Notes on a minibinder for chorismate mutase

Target, chorismate mutase from Gammaproteobacteria: MTKGNSKLSNFFQYVTKQHVLCLALFPFWALNAQAGEHEKIAQLIDQRLAYMKDVAGYKAENHLPIEDLPQERKVIEKSLTEAESFGLEGESVKNFMNAQINVAKAIQYRYRADWLSAPEKNWKPQDLANIRQKISALGGDTFREIAKELKSNRGAKIDYCSSIRAIQRHNLKTSDKEALCLALNQVKLK
Starting design, a 63-residue minibinder: VKLTPSQRESVNVLLDFLERIAKKADEESREVLRRVRAAKAAGDDAALARILENDADDYLGFV

The predicted pose of the binder on its target:
């Protein structure tokens, strides 16, 4: 009596253990592998956007406008040249630079709107020198990482939208993330 | 005039940026590069501070 039950019990345990192990491993590895490769670029973009609070605060304290189209055009032109130094096709970066600047301005305007009715008494922006050099270094690091990912993918098209949509940042909206990732998807090697 | 540590790092980032674009840069940008190199070689922090104030916005971004 116990031998028959023992045989059936052992078979059931063996099948159950193998089944659970297979199910537990497959979904975890598939999700992590893809997210890990594009997560670095999304992290660099998010780190750059994190400075937009300080930029808005600095502009507010110094009575500077958020938008400066002539200056933005110069920054874009220089950034396309920098992207080329990493092996990116300069014109393919233009929409991405425009999207980054538009999202940056949107975040800055949203902070300025927030502060009209809810000022932050215990907060001060970082100094101008620190803000500038961090934003610029992150821009260069982003181009370097994009070029690395495209080269490792043999120049094939990459879809960044799942990693960009995963960004959570105050005053960053879903529509901003869509504009960013669609423009980022256009970037290609020379 | 002495640069703060943050201003010193800004000079380094500006120099790295200018060096990366030098071959295709316009003459204005190559002149800024020459001035950064000269001021850095001379240890002229006052000149470096003026470059950061007057010229860096075109390269380091503020958006």
């Amino acid at each position: 009596m116990t031998k028959g039950n023992s045989k059936l019990s052992n078979f059931f345990q063996y099948v159950t253990k193998q089944h659970v192990l297979c199910l537990a491993l497959f979904p975890f590895w598939a999700l992590n592998a893809q997210a890990g490769e594009h997560e670095k670029i999304a992290q660099l973009i998010d780190q750059r956007l994190a400075y937009m609070k300080d930029v808005a605060g600095y502009k507010a304290e110094n009575h500077l406008p958020i938008e400066d189209l002539p200056q933005e055009r110069k920054v874009i032109e220089k950034s396309l040249t920098e992207a080329e130094s990493f092996g990116l096709e300069g014109e393919s970066v233009k929409n991405f630079m425009n999207a980054q600047i538009n999202v940056a301005k949107a975040i800055q305007y949203r902070y300025r709107a927030d502060w009209l009715s809810a000022p932050e008494k215990n907060w001060k922006p970082q100094d101008l020198a620190n803000i500038r050099q961090k934003i610029s270094a992150l821009g260069g690091d982003t181009f370097r990482e994009i070029a690395k990912e495209l080269k490792s993918n043999r120049g094939a098209k990459i879809d960044y939208c799942s990693s960009i949509r995963a960004i959570q940042r105050h005053n960053l909206k879903t529509s901003d993330k869509e504009a960013l990732c669609l423009a980022l998807n256009q970037v290609k090697l020379k | 005039v002495k640069l703060t540590p943050s201003q010193r790092e800004s000079v380094n980032v500006l120099l790295d940026f200018l060096e990366r674009i030098a071959k295709k840069a316009d003459e204005e940008s190559r002149e800024v590069l020459r001035r950064v190199r000269a001021a850095k070689a001379a240890g002229d922090d006052a000149a470096l501070a003026r470059i950061l104030e007057n010229d860096a916005d075109d390269y380091l971004g503020f958006v």

Chorismate mutase converts chorismate to prephenate, a step toward phenylalanine and tyrosine. The site was mostly helical. One stretch, from Gln71 to Phe86, mixed lysines and glutamates; another, from Asp127 to Ser136, held Arg132 and Gln133; Arg48 to Lys59 and Ile101 added greasier ground. The binder's first helix lay along the first two stretches, with Phe17 on target Lys78 and Glu82. Its third helix set Asp57 against Arg132 and Asp58 against Lys74, and its tail placed Phe62 and Val63 by Leu128 and Ile101. All structures and outcomes here were computed by a prediction model, not measured, and real binding may differ.

The first design carried three replacements: aspartate 26 to glutamate, leucine 52 to asparagine and tyrosine 59 to histidine. On the target: a large probable impairment, and the starting design remained the incumbent. Asp26 had sat in a loop at the edge of Lys78, Leu52 had made a backbone hydrogen bond to Arg132, and Tyr59 had lain against Lys78. The model no longer settled on a placement for the binder, so there were no new contacts to compare. Histidine is smaller and more polar than tyrosine and may have covered Lys78 less well, but the three changes could not be separated.

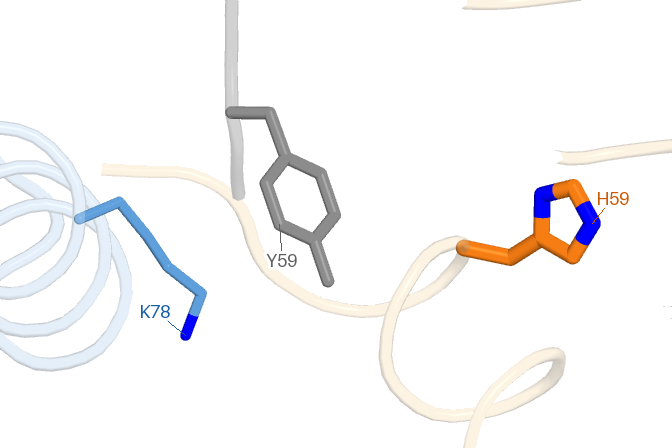
Tyrosine 59 to histidine near target Lys78, with the old side chain gray, the new one orange and the target blue, the variant laid onto the earlier pose. Each close-up shows one of several predicted models, with close polar atoms joined by dashes; a bond that most other predictions lack is treated as absent in the text.

The next design combined glutamine 7 to histidine, phenylalanine 17 to leucine and alanine 56 to proline. With these, the binder may well bind the target much less avidly, and the incumbent stood. Phe17 had packed on Lys78 and Glu82, while Gln7 and Ala56 had only grazed Ala129 and Arg132. Again no reliable pose was predicted. Proline fits poorly inside a helix, so Pro56 was a plausible culprit, though not an isolated one.

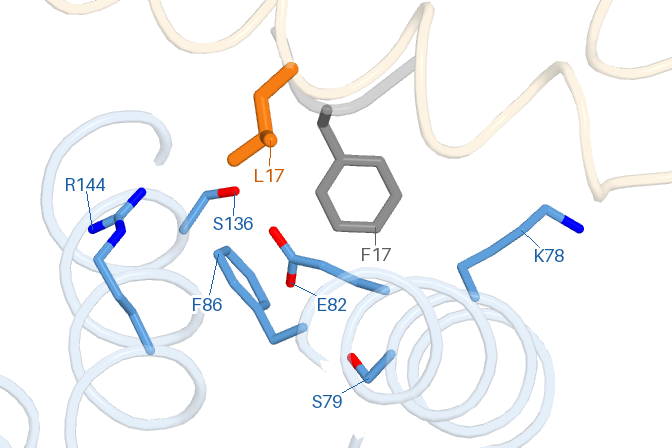
Phenylalanine 17 to leucine, laid onto the earlier pose, near target Lys78, Glu82 and Phe86.

Arginine 20 to threonine and aspartate 58 to alanine came next. Applied to the incumbent, the pair was predicted to be binding-neutral, and neither was carried forward. Arg20 had formed a salt bridge with Glu82 and packed on Ser85 and Phe86; Thr20 kept Phe86 and made a backbone hydrogen bond to Ser85. Asp58 had paired with Lys74, whereas uncharged Ala58 could only pack on Lys74 and Lys78. Elsewhere, Glu28 and Ser29 picked up Lys78, while Lys24 lost its salt bridge with Glu84 and Val63 its backbone bond to Arg48. The gains may have offset the losses.

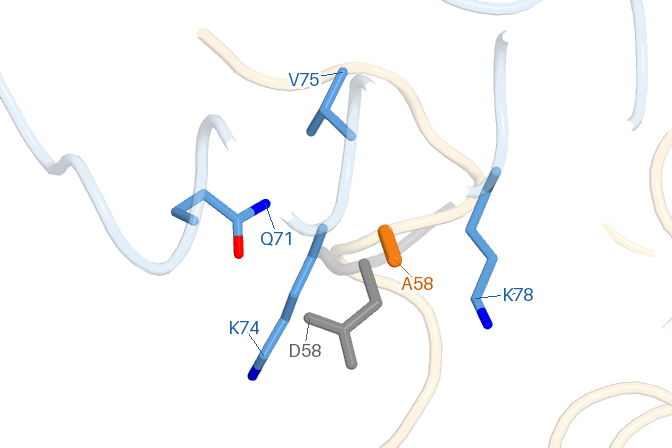
Aspartate 58 to alanine near target Gln71, Lys74, Val75 and Lys78.

Another design paired phenylalanine 17 to methionine with aspartate 26 to glutamate. On the target: a large probable impairment, with the incumbent unchanged. Phe17 had rested on Lys78 and Glu82, and Asp26 had sat near Lys78. The binder's predicted position became uncertain. Glutamate keeps aspartate's charge and methionine is still greasy, so the old contacts did not explain so large a drop.

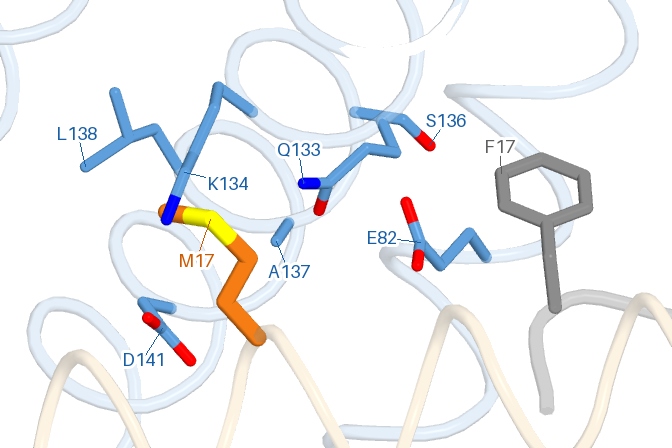
Phenylalanine 17 to methionine, laid onto the earlier pose, near target Glu82, Gln133 and Ser136.

Serine 6 to aspartate and leucine 60 to tyrosine were then tried together. With them, the binder may well bind the target just as before, so the incumbent was kept. Ser6 had bonded to the backbone of Asn130; Asp6 still hydrogen-bonded to Asn130 and packed on it. Leu60 had packed on Arg132 and Ser136, and Tyr60 added Gln133 and a backbone-to-backbone bond with Ser136. New backbone bonds from Asp57 to Gln71 and from Tyr59 to Ser136 appeared, and Phe62 reached Ile101, but Ser10, Leu52 and Val63 lost their bonds to Ala129, Arg132 and Arg48. The exchange looked roughly even.

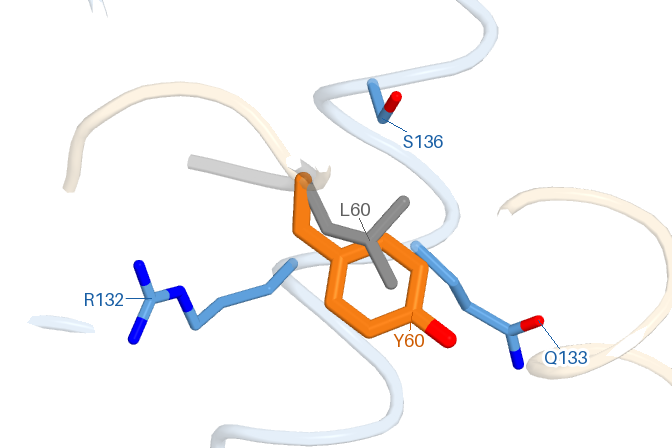
Leucine 60 to tyrosine near target Arg132, Gln133 and Ser136.

The following design held phenylalanine 17 to tryptophan, aspartate 57 to glutamate and aspartate 58 to glutamate. Applied to the incumbent, the set was predicted to disfavor binding strongly, and it was dropped. Phe17 had covered Lys78 and Glu82, Asp57 had paired with Arg132, and Asp58 with Lys74. No dependable arrangement replaced these. Both acids kept their charge but grew longer, and tryptophan is bulkier than phenylalanine, so size may have mattered; which change did the harm was unclear.

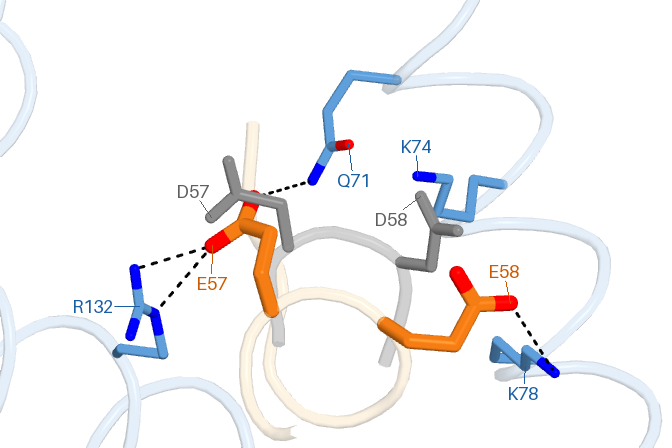
Aspartates 57 and 58 to glutamate near target Gln71, Lys74, Lys78 and Arg132.

Valine 13 to phenylalanine was joined with phenylalanine 17 to proline. On the target: a large probable impairment, and the incumbent held. Val13 had packed on Gln133, and Phe17 on Lys78 and Glu82. The predicted pose was lost. A proline in the middle of the first helix would be expected to disturb it, which left little to conclude about Phe13.

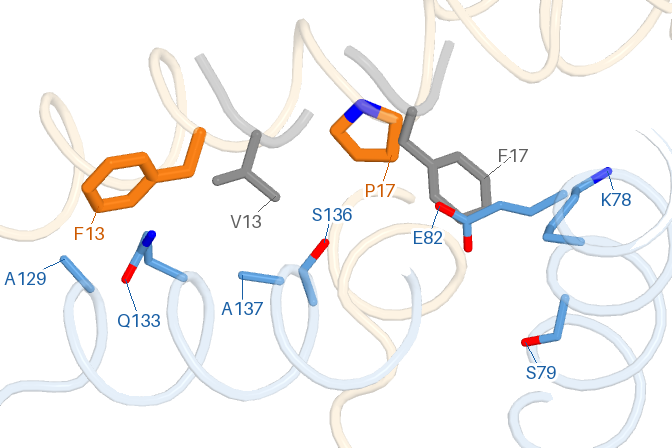
Valine 13 to phenylalanine and phenylalanine 17 to proline near target Lys78, Glu82 and Gln133.

Serine 6 to asparagine and glutamate 9 to glutamine made up the next design. With these, the binder may well bind the target more avidly, and it became the incumbent. Where Ser6 had bonded to the backbone of Asn130, Asn6 hydrogen-bonded to Asp127 and packed on Ala129. Gln9 stayed on Gln133, as Glu9 had. The backbone bond from Leu52 to Arg132 disappeared, as did the crowding of Arg20 against like-charged Arg144. A neutral side chain probably suits the neighborhood of acidic Asp127, though the two replacements were not tested apart.

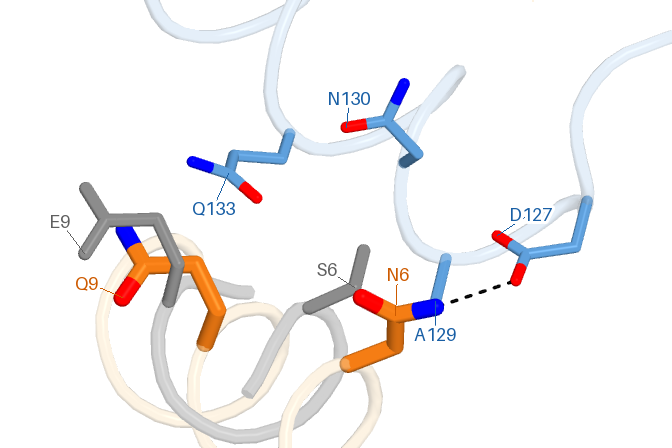
Serine 6 to asparagine and glutamate 9 to glutamine near target Asp127, Ala129, Asn130 and Gln133.

On this new incumbent, asparagine 6 to tyrosine, lysine 24 to tyrosine and glycine 61 to isoleucine were combined. The trio was predicted to disfavor binding strongly, and the incumbent stayed. Asn6 had held Asp127, Lys24 had sat near the like charge of Lys190, and Gly61 had brushed Val75 and Ile135. The model found no firm placement. All three side chains became bulky or bulkier aromatic or greasy groups, and crowding at one of them may have been to blame.

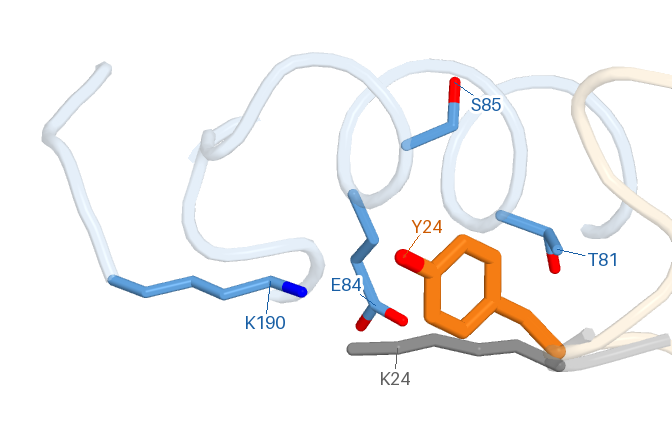
Lysine 24 to tyrosine, laid onto the earlier pose, near target Thr81, Glu84, Ser85 and Lys190.

Valine 13 to serine was tried with alanine 56 to glutamate. On the target: a large probable impairment, so neither was kept. Val13 had packed on Gln133, and Ala56 had just touched Arg132. Afterward the pose was no longer trustworthy. Serine is smaller and more polar than valine and may have packed less well. Glu56 might have been expected to suit Arg132 by charge, but nothing showed that it did.

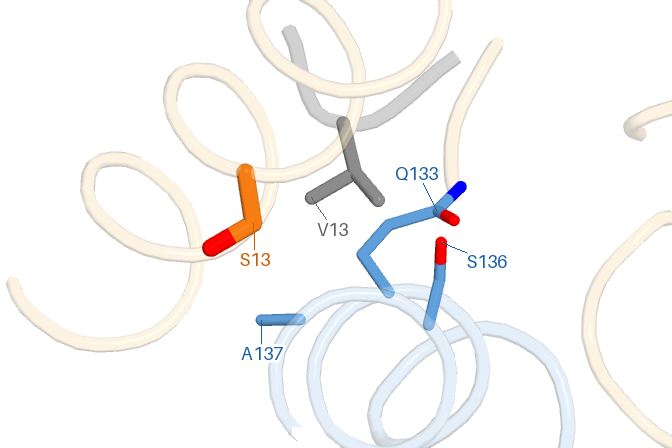
Valine 13 to serine near target Gln133, Ser136 and Ala137.

Next came aspartate 26 to tryptophan and valine 63 to proline. With these, the binder may well bind the target far less avidly, and the incumbent stood. Asp26 now formed a salt bridge with Lys78, which uncharged tryptophan could not keep. Val63 had made a backbone bond to Arg48 and packed on Ile101. Neither set of contacts survived in a reliable model, and either loss could have contributed.

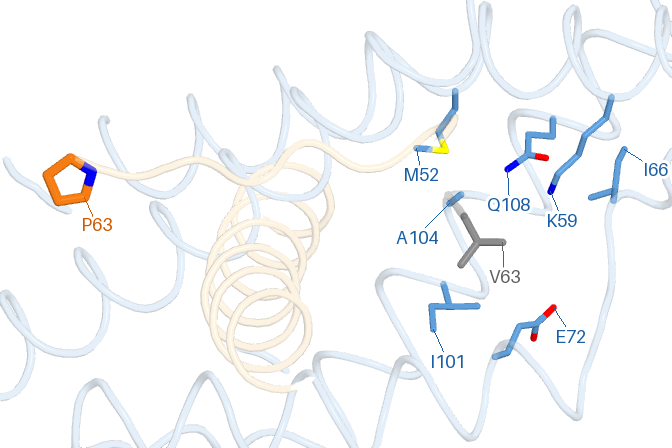
Valine 63 to proline, laid onto the earlier pose, near target Met52, Lys59 and Ile101.

Lysine 24 to phenylalanine, arginine 50 to aspartate and phenylalanine 62 to proline followed. Applied to the incumbent, the set was predicted to favor binding strongly, and it became the new incumbent. Lys24 had faced Lys190; Phe24 packed on Glu84 and Ser85 instead. Position 50 touched nothing steadily before or after. Phe62 had covered Val55, Tyr58, Lys59 and Leu128, while Pro62 kept Val55 and Leu128 and gained a backbone bond to Lys59. Ser10 also bonded to Arg132, and Glu28 paired with Lys78. Removing a positive charge near Lys190 probably helped, but the credit belonged to the set.

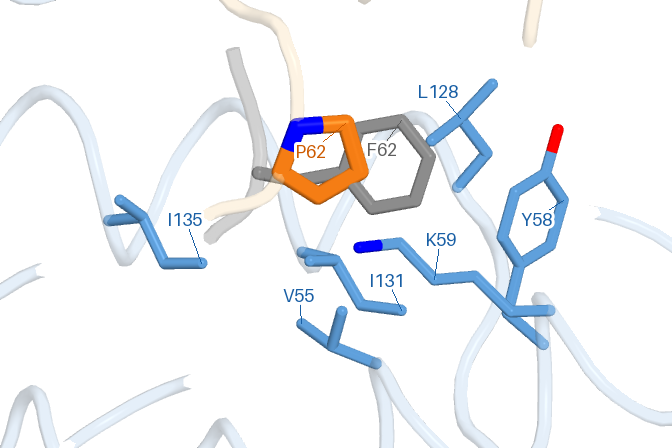
Phenylalanine 62 to proline near target Val55, Tyr58, Lys59 and Leu128.

Phenylalanine 24 to leucine and valine 63 to isoleucine were then introduced. On the target: a probable wash, and the incumbent was retained. Leu24 packed on Glu84 and Ser85 as Phe24 had, and Ile63 kept the backbone bond to Arg48 and the packing on Val75 and Ile101. Each swap exchanged one greasy side chain for another, which fits the small effect.

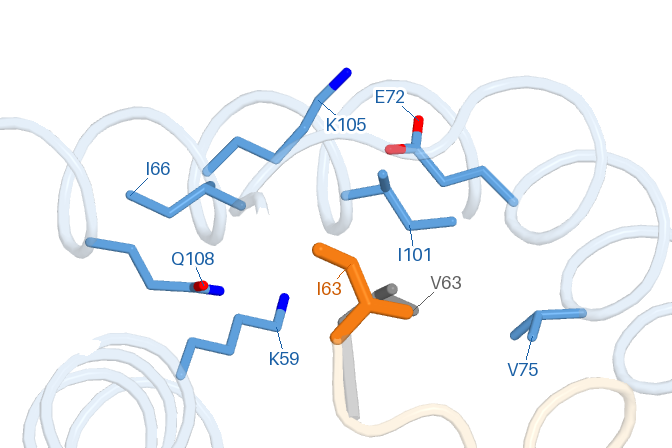
Valine 63 to isoleucine near target Lys59, Val75 and Ile101.

Glutamate 28 to asparagine was paired with leucine 52 to alanine. With them, the binder may well bind the target just as before, so the incumbent did not change. Uncharged Asn28 lost the salt bridge with Lys78, and Ala52, like Leu52, only skimmed Arg132. Hydrogen bonds from Asn6 to Asp127 and from Ser29 to Lys78 also went. The contacts did not explain why these losses cost so little.

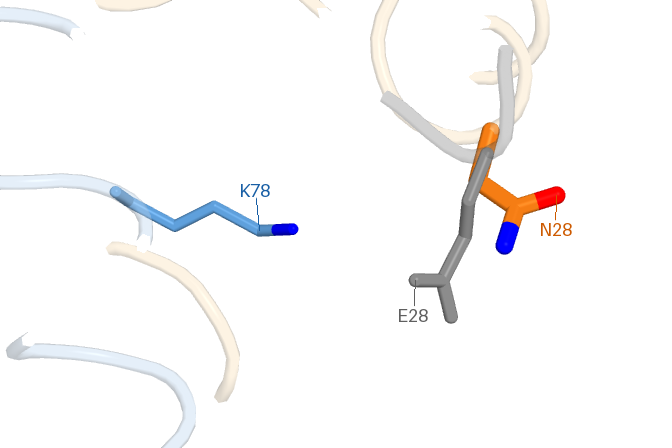
Glutamate 28 to asparagine near target Lys78.

Another design brought in valine 13 to aspartate and valine 63 to lysine. Applied to the incumbent, the pair was predicted to disfavor binding strongly, and it was set aside. Val13 had packed on Arg132 and Gln133, and Val63 on Val75 and Ile101 beside its backbone bond to Arg48. The model lost its grip on the pose. Both replacements put a charge where a greasy side chain had packed, a likely though unseparated cause.

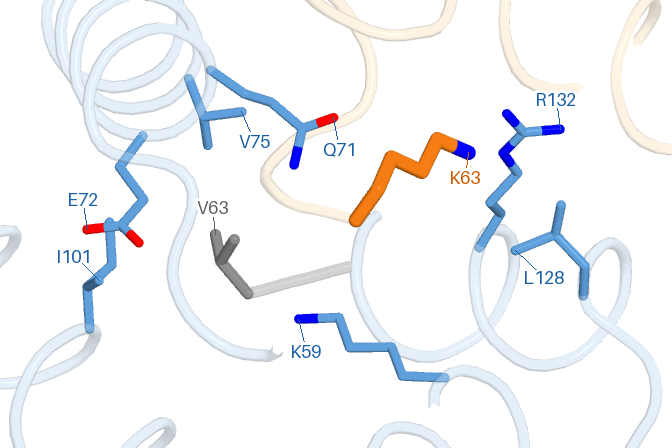
Valine 63 to lysine, laid onto the earlier pose, near target Val75, Ile101 and Arg132.

Glutamine 9 to histidine, tyrosine 59 to serine and valine 63 to aspartate formed one more design. On the target: a large probable impairment, and the incumbent remained. Gln9 had packed on Ala129 and bonded to Gln133, Tyr59 had lain on Lys78, and Val63 had held Arg48, Val75 and Ile101. No confident arrangement emerged. Serine offers far less surface than tyrosine, and aspartate puts a charge among greasy neighbors; either may have hurt.

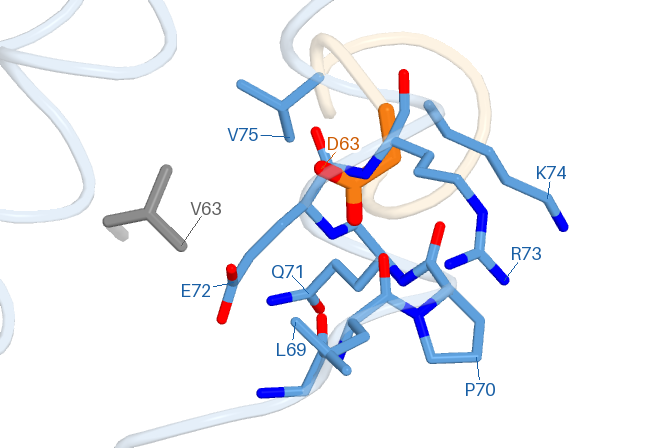
Valine 63 to aspartate, laid onto the earlier pose, near target Gln71, Glu72 and Val75.

The best design overall was therefore the one carrying asparagine 6, glutamine 9, phenylalanine 24, aspartate 50 and proline 62, predicted to be far better than the start.

Final design: VKLTPNQRQSVNVLLDFLERIAKFADEESREVLRRVRAAKAAGDDAALADILENDADDYLGPV

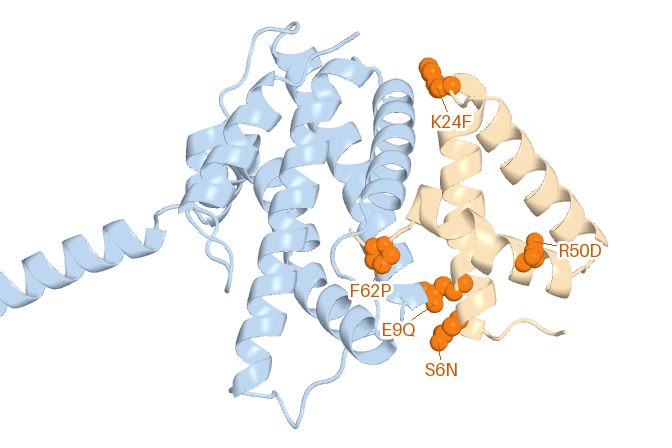
The whole final complex, target pale blue and binder pale orange, with the side chains that differ from the start as orange spheres.

Taken together, the predictions favor a first helix with neutral, polar side chains at positions 6 and 9, facing Asp127, Ala129 and Gln133, and a greasy one at 24, against Glu84 and Ser85, where phenylalanine and leucine scored alike. They favor keeping Val13 and Phe17: every design that changed either fared much worse, though always with other replacements present. At the tail, position 63 wants a compact greasy side chain near Val75 and Ile101; valine and isoleucine did equally well, while designs with proline, lysine or aspartate there fell sharply. Pro62 came in with a winning set and is worth keeping on that basis. Tyr59, over Lys78, is best left alone, as are Asp26 and Asp57, which pair with Lys78 and Arg132, although no test isolated them. Arg20, Asp58, Glu28 and Leu60 looked more forgiving, since a replacement at each was tolerated in at least one pair. What to avoid is proline within the helices, charge at positions 13 and 63, and added bulk at 6 or 61, with the caution that these warnings too come from combined changes.